Interviewer: The target is the DUF2922 domain-containing protein from Pyramidobacter.

Its sequence: MPKTLAMKFGLASGGKRTISVSDVKDDLNAETVTGCMNAIVGAGAAFDDALTGALKAEVTERTTTVLLDNE

The starting minibinder: MISLEELIDQFEKANPRGGPDPAVIDKGAAAIVFTQHLLFGSDYPPDVTLDDAFRLDPDRVEEARRLIRERVRRHLAAKAAAASQ

In silico complex, binder last:
């Protein structure tokens, strides 16, 4: 089942930014996602508007059932 | 799995320009590959670190570095052109 991870970060400018990635693995936990987000913040100086910290991470699952397919 | 180019695009969309420092570019490349492995890999040990990305998948890190360098070059050229005017 495909899962989308939305990672929300604070900005030095005071705004917020979200990085969304699709088709993430099924067994993500808070520790792994937090480690990933902290690594991204640590590399944030590679961006003009520096990331200041991790604010929120959400995983969303979507399920599609095909009821008719006349291809 | 997300491609390196798409993942880099998502990072740039969130923060549209990279920094000019080569050491910062290396950190950005490592973070991109680390993100790819953490979110899409299946069998990493619990103690995997950012430095492990350089050792475990050097080809991916080099590709990410190349892509980020190209984007930073465009950014620096635009900045230098603006400073000349």
């Amino acid at each position: 089942m495909p899962k989308t991870l939305a990672m929300k970060f604070g900005l030095a400018s005071g705004g917020k930014r979200t990085i969304s990635v699709s088709d993430v693995k099924d067994d993500l936990n808070a520790e792994t996602v937090t480690g990933c987000m902290n690594a991204i913040v640590g590399a944030g100086a590679a961006f003009d508007d520096a990331l200041t910290g991790a604010l929120k991470a959400e995983v969303t699952e979507r399920t599609t059932t095909v009821l008719l397919d006349n291809e | 799995m997300i491609s390196l180019e798409e993942l880099i695009d998502q990072f740039e969309k969130a923060n549209p320009r990279g920094g000019p420092d080569p050491a910062v570019i290396d950190k950005g490349a490592a973070a991109i590959v680390f993100t790819q492995h953490l979110l899409f890999g299946s069998d990493y040990p619990p103690d995997v670190t950012l430095d492990d990305a350089f050792r475990l998948d050097p080809d991916r890190v080099e590709e990410a570095r190349r892509l980020i360098r190209e984007r930073v070059r465009r950014h620096l050229a635009a900045k230098a052109a603006a400073a000349s005017q």

Designer: Every structure and binding effect discussed here is computed, and none is measured.

Interviewer: What does R17F do, in the loop after the binder's first helix?

Designer: It comes out far ahead in the prediction and becomes the baseline. R17 lies against target D48, making a salt bridge and a backbone hydrogen bond. F17 rests on target A46 and F47 instead, while D48 finds new partners in the backbone of binder P16 and in H75. The likely benefit is that the ring covers a nonpolar patch without leaving the neighboring acid unattended.

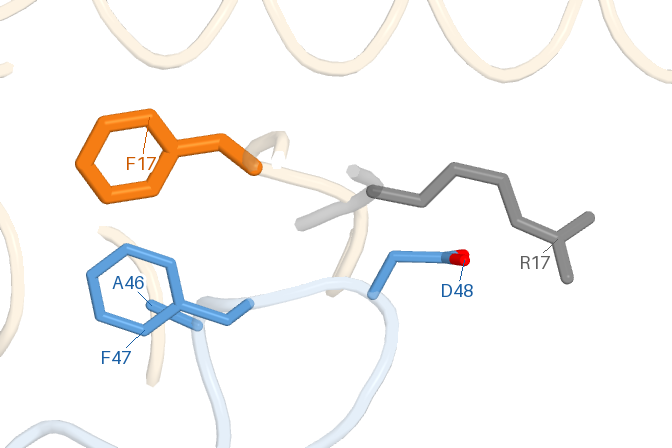
R17F beside target A46, F47 and D48, with the old side chain gray, the new one orange and target residues blue. Here and below, any dashes link polar atoms that lie close in one sampled model; the text counts only contacts that most of the models share.

Interviewer: With F17 in place, what about L39F in the binder's second helix?

Designer: Predicted binding is about the same, so L39 stays. Leucine sits among target L5, V24, L28 and C36, with a backbone hydrogen bond to K25. Phenylalanine keeps all of that and also reaches target M7 and V33. The extra reach brings no clear gain, perhaps because leucine already fills this hydrophobic pocket adequately.

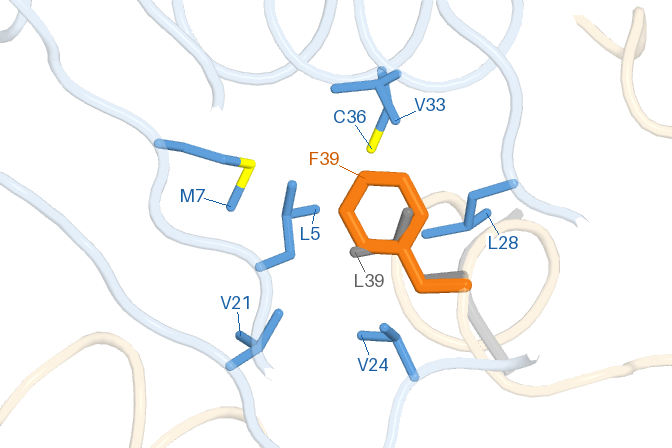
L39F among target L5, M7, V24, L28, V33 and C36.

Interviewer: How does H75S fare, in the binder's fourth helix?

Designer: It is expected to hurt and is not kept. Histidine touches target D48 and hydrogen-bonds to it, whereas serine has no lasting contact with the target. Serine can form hydrogen bonds too, but is probably too short to do so here.

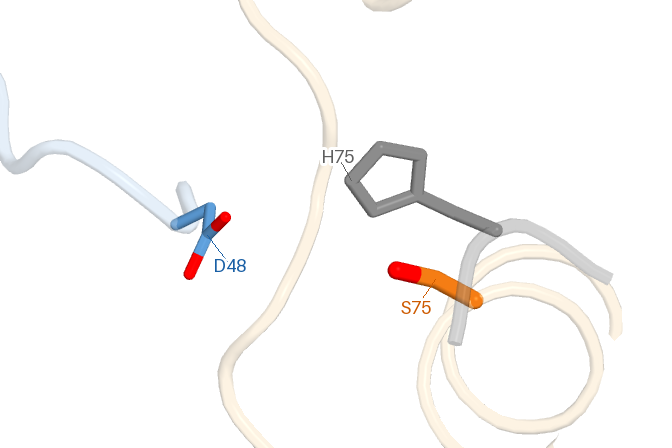
H75S shown with target D48.

Interviewer: And H75R, at the same position?

Designer: That variant is roughly level with the baseline in the prediction, and H75 remains. Arginine also fails to hold a contact with target D48, so losing that contact cannot fully explain the serine result. A positive charge near the acid might compensate at a distance, though that is only an inference.

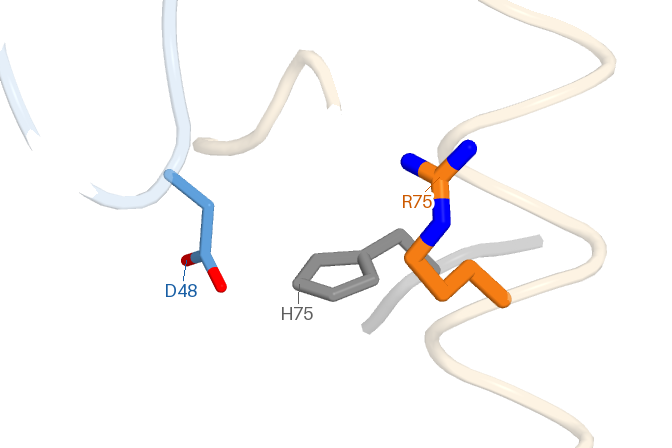
H75R shown with target D48.

Interviewer: What happens with G18A, back in the binder's first loop?

Designer: Predicted binding is weaker, so glycine stays. The backbone hydrogen bond to target A46 survives, and the new methyl group touches F47, but elsewhere binder L39 loses touch with target V24. Glycine allows backbone angles that other residues find costly, and this loop may depend on that freedom.

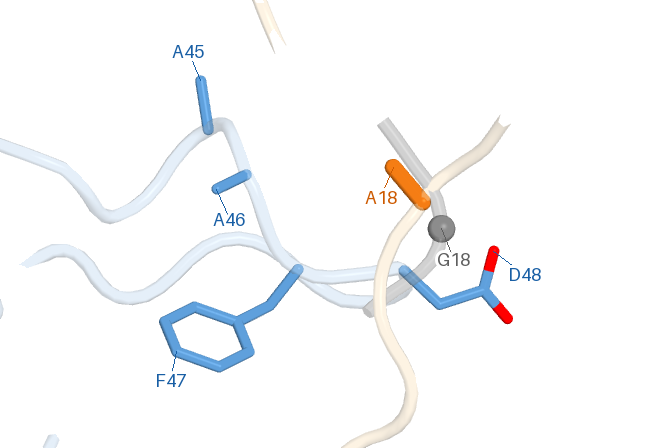
G18A beside target A45, A46, F47 and D48.

Interviewer: What does F11K do in the binder's first helix?

Designer: It falls far behind in the prediction and is dropped. F11 nestles against target I19, I40 and F47, a hydrophobic cluster drawn from a strand, a helix and a loop. The lysine variant cannot be placed reliably on the target, so its contacts are unknown. Burying a charge among those side chains would plausibly be very costly.

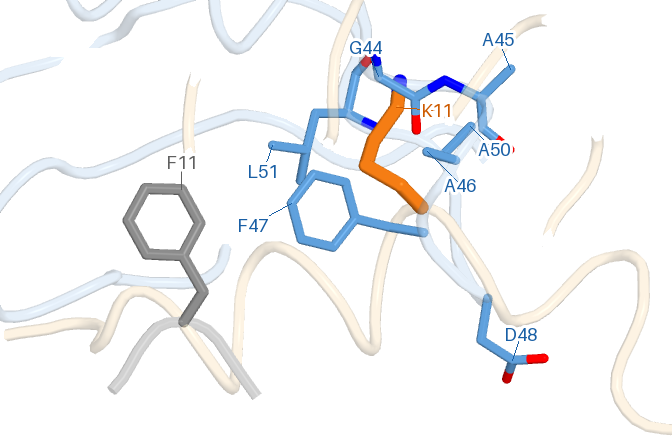
F11K, with the variant laid onto the baseline's pose, near target A46, F47, D48 and L51.

Interviewer: And K79F, in the binder's fourth helix?

Designer: It is expected to hurt a great deal, so the baseline keeps lysine. K79 forms a salt bridge with target D48, which phenylalanine cannot make. Here too the modelled binding arrangement is uncertain. Losing the charge pair is a reasonable explanation, but there are no trustworthy new contacts to check it against.

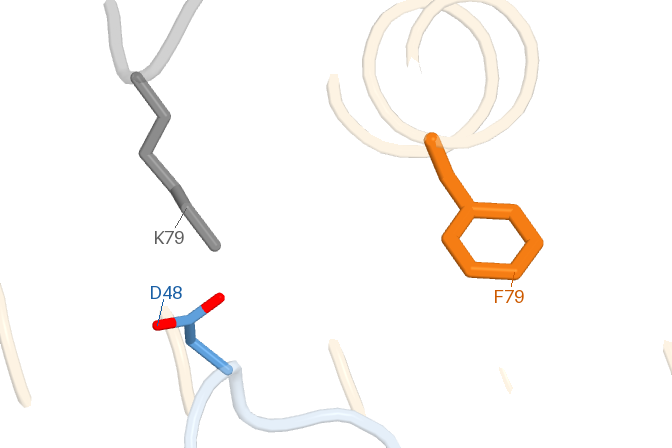
K79F, with the variant superimposed on the baseline's pose, near target D48.

Interviewer: What comes of F40V, at the end of the binder's second helix?

Designer: It comes out behind in the prediction, and F40 is retained. The ring lies across target V21, D23 and V24, while valine only grazes V21, D23 and K25. Its binder neighbors lose contacts too, L39 with target V24 and G41 its backbone hydrogen bond to K25. Valine is hydrophobic, but seems too small to keep this stretch seated.

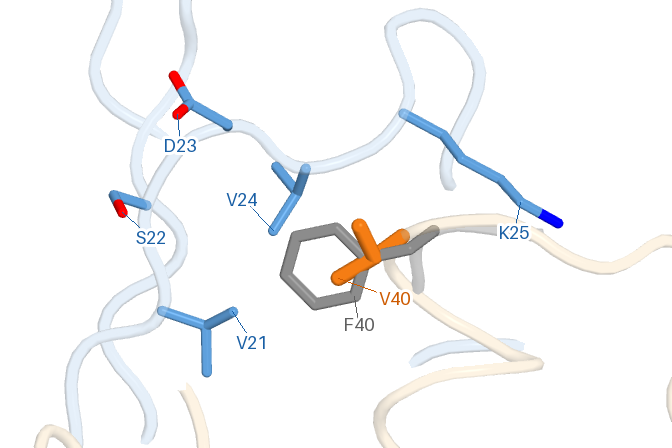
F40V alongside target V21, S22, D23, V24 and K25.

Interviewer: How does the binder take L39W?

Designer: Binding is predicted to weaken, so leucine stays. Tryptophan keeps the contacts with target L5, L28 and C36 and the backbone bond to K25, and it adds M7. However, it gives up V24, and binder G41 loses its hydrogen bond to target K25. Since phenylalanine is tolerated, the larger double ring may exceed what the pocket comfortably holds.

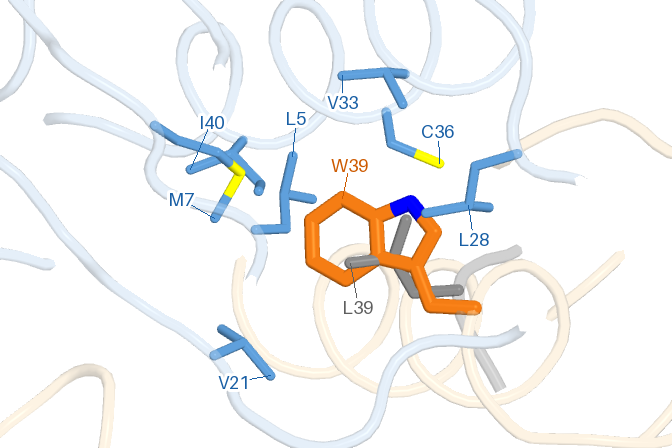
L39W among target L5, M7, L28 and C36.

Interviewer: What about L39E?

Designer: Predicted binding is much weaker, and the edit is discarded. Glutamate abandons leucine's contacts with target L5, L28 and C36 and merely brushes S22 through K25. The backbone bonds from binder positions 38 and 39 to target K25 disappear, as does the bond from binder Q10 to target S22. The oily pocket probably rejects the charge, unsettling the hydrogen bonds around it.

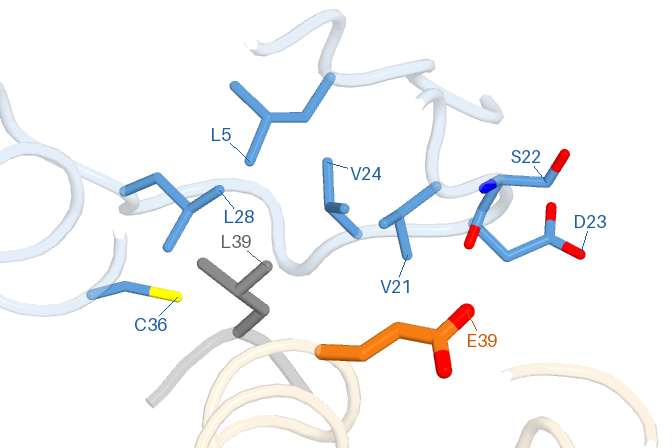
L39E with target L5, S22, D23, V24, L28 and C36.

Interviewer: Where does Q10F land, in the binder's first helix?

Designer: About even with the baseline in the prediction, so Q10 stays. Glutamine touches target V21 and hydrogen-bonds to the backbone of S22. Phenylalanine leans on both residues but cannot make that bond. It looks like an even trade of a polar interaction for more packing.

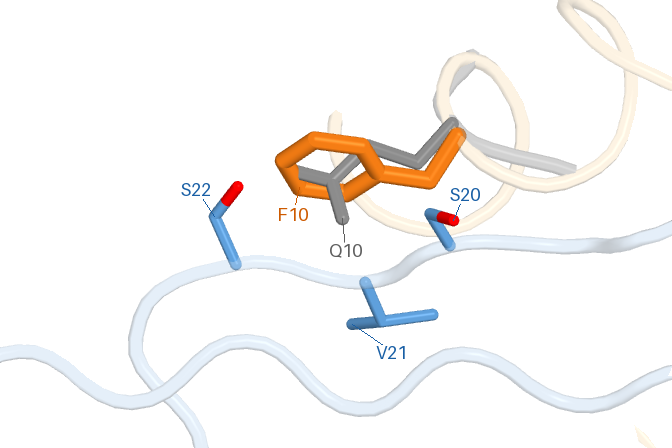
Q10F next to target S20, V21 and S22.

Interviewer: And P16N, in the binder's first loop?

Designer: It is expected to make little difference and is not carried forward. Proline and asparagine make the same backbone-to-backbone hydrogen bond with target D48. That interaction uses neither side chain, which may be why two such different residues perform alike.

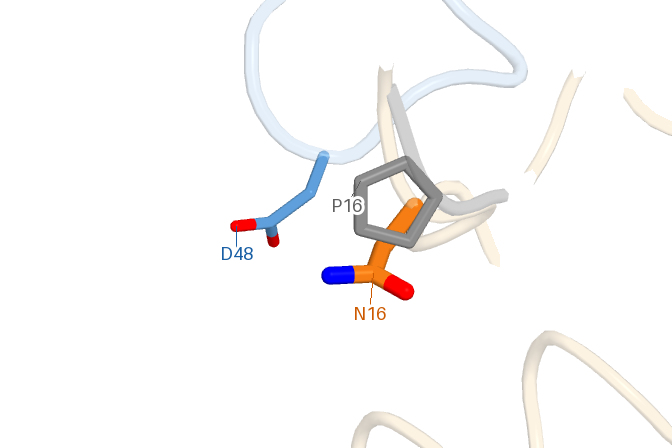
P16N shown with target D48.

Interviewer: What does G19N do, further along that loop?

Designer: It is expected to help, and it joins R17F in the baseline. Glycine offers only a backbone hydrogen bond with target A46. Asparagine preserves it, settles against A46 and adds a hydrogen bond to the backbone of A45. Binder L39 also picks up target V21. The added bond probably secures the loop against the end of the target's helix, where backbone groups often lack partners.

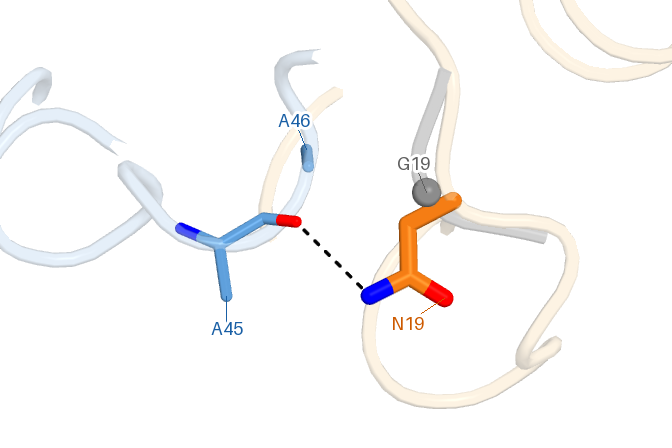
G19N beside target A45 and A46.

Interviewer: On that baseline, how does F34I fare in the binder's second helix?

Designer: Predicted binding is much stronger, and this variant becomes the baseline. Both side chains rest on target A39, so the local contacts do not explain the gain. Elsewhere, binder N15 now presses against target D49, and binder P46 against target T32. The smaller residue may let the two proteins sit together more snugly.

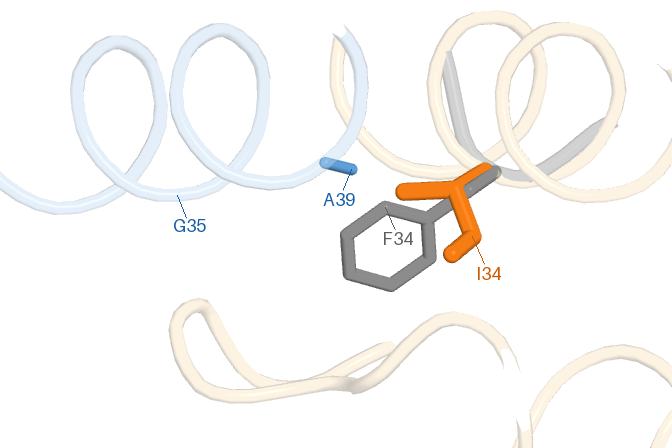
F34I near target G35 and A39.

Interviewer: What about A31S, one turn earlier in that helix?

Designer: The prediction hardly moves, and alanine stays. Either residue makes only glancing contact with target A39, I40 and A43. The added hydroxyl finds no hydrogen-bond partner on the target, but seems small enough to be accommodated.

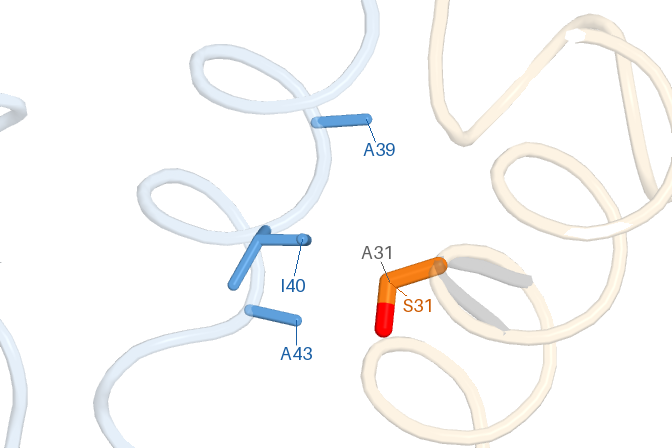
A31S with target A39, I40 and A43.

Interviewer: How does K79R in the binder compare?

Designer: Predicted binding is essentially unchanged, so K79 remains. Arginine makes the salt bridge to target D48 just as lysine does. Set beside the phenylalanine variant, this suggests that positive charge matters more here than the exact shape of the group carrying it.

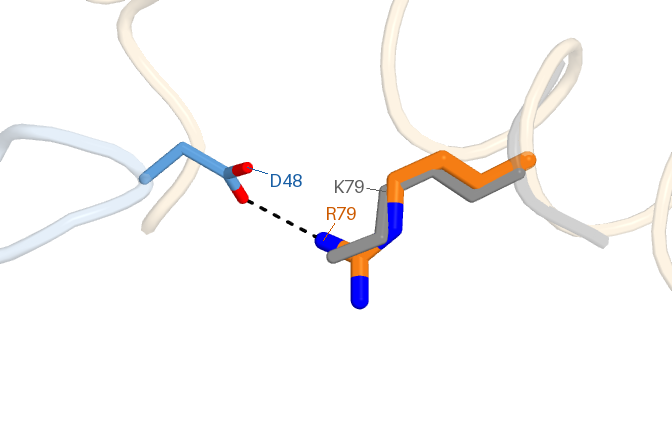
K79R shown with target D48.

Interviewer: What is the result of G18W in the binder's first loop?

Designer: It comes out behind in the prediction and is left out. Tryptophan retains glycine's backbone bond to target A46 and adds contacts with F47 and D48. Meanwhile, binder H75 loses its hold on target D48, and binder N15 no longer presses on D49. Both a small and a large side chain now trail glycine, which suggests that added contact here fails to repay a disturbance of the loop.

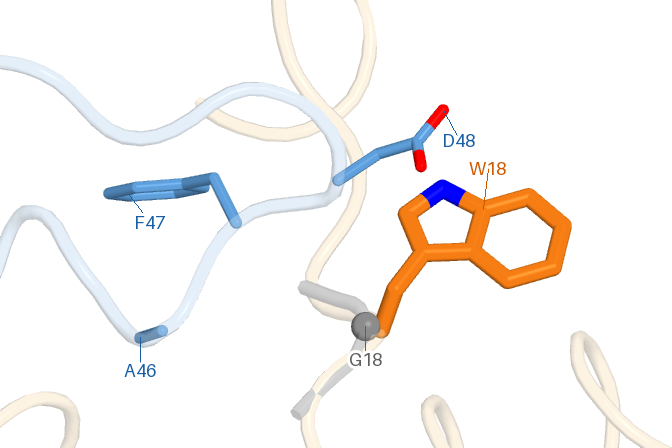
G18W beside target A46, F47 and D48.

Interviewer: And L50F, in the binder's third helix?

Designer: It is predicted to bind about as well as the baseline, which keeps leucine. L50 lies against target A39 and G42. Phenylalanine extends that to A43, while binder N15 loses its packing against target D49. This face of the target's helix is made of small residues and appears to accept either hydrophobic side chain.

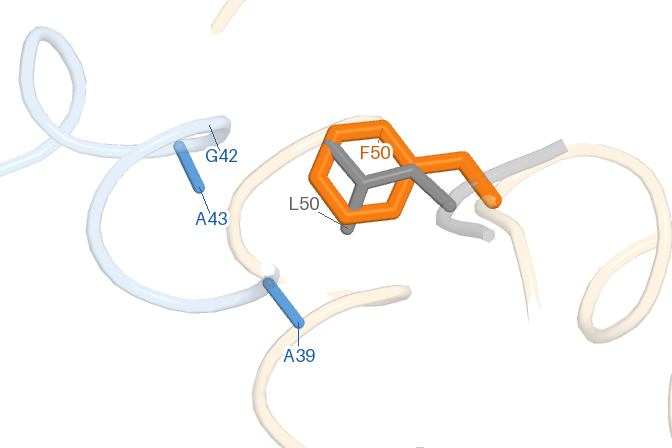
L50F near target A39, G42 and A43.

Interviewer: Which design is best overall?

Designer: The one carrying R17F/G19N/F34I. It comes out far ahead of the start in the prediction, and its interface is modelled with confidence.

Its sequence: MISLEELIDQFEKANPFGNPDPAVIDKGAAAIVITQHLLFGSDYPPDVTLDDAFRLDPDRVEEARRLIRERVRRHLAAKAAAASQ

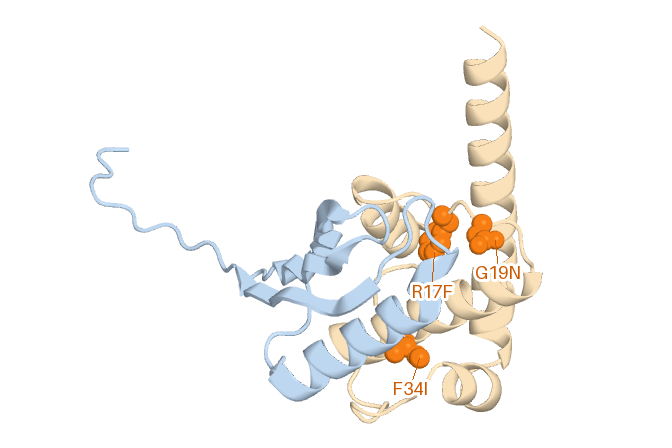
The whole final complex, with the target pale blue, the binder pale orange and the side chains changed by R17F/G19N/F34I as orange spheres.

Interviewer: So what does this target want from a binder?

Designer: The predictions favor well-fitted hydrophobic side chains at the core. Binder F11 covers target I19, I40 and F47, and binder F17 covers A46 and F47. Leucine or phenylalanine at binder position 39 fills the pocket of target L5, V24, L28 and C36, with a large ring at 40 lying alongside. At binder position 34, opposite target A39, isoleucine is strongly preferred to phenylalanine.

Around that core, they favor hydrogen bonds and a charge pair. The binder's first loop bonds to the target backbone between A45 and D49, and does best with glycine at 18 and asparagine at 19. The backbone of binder residues 38, 39 and 41 holds target K25. Near target D48, lysine or arginine suits binder position 79, and histidine or arginine suits 75.

On the binder, the predictions argue against putting a charge at 11 or 39, replacing the charge at 79 with a nonpolar ring, shrinking 40 or 75, adding a side chain at 18, or enlarging 39 to tryptophan. Positions 10, 16, 31 and 50 tolerate the edits tried without improving. Touching more of the target is not enough by itself to strengthen predicted binding, so each side chain should also be judged by what happens to the contacts around it.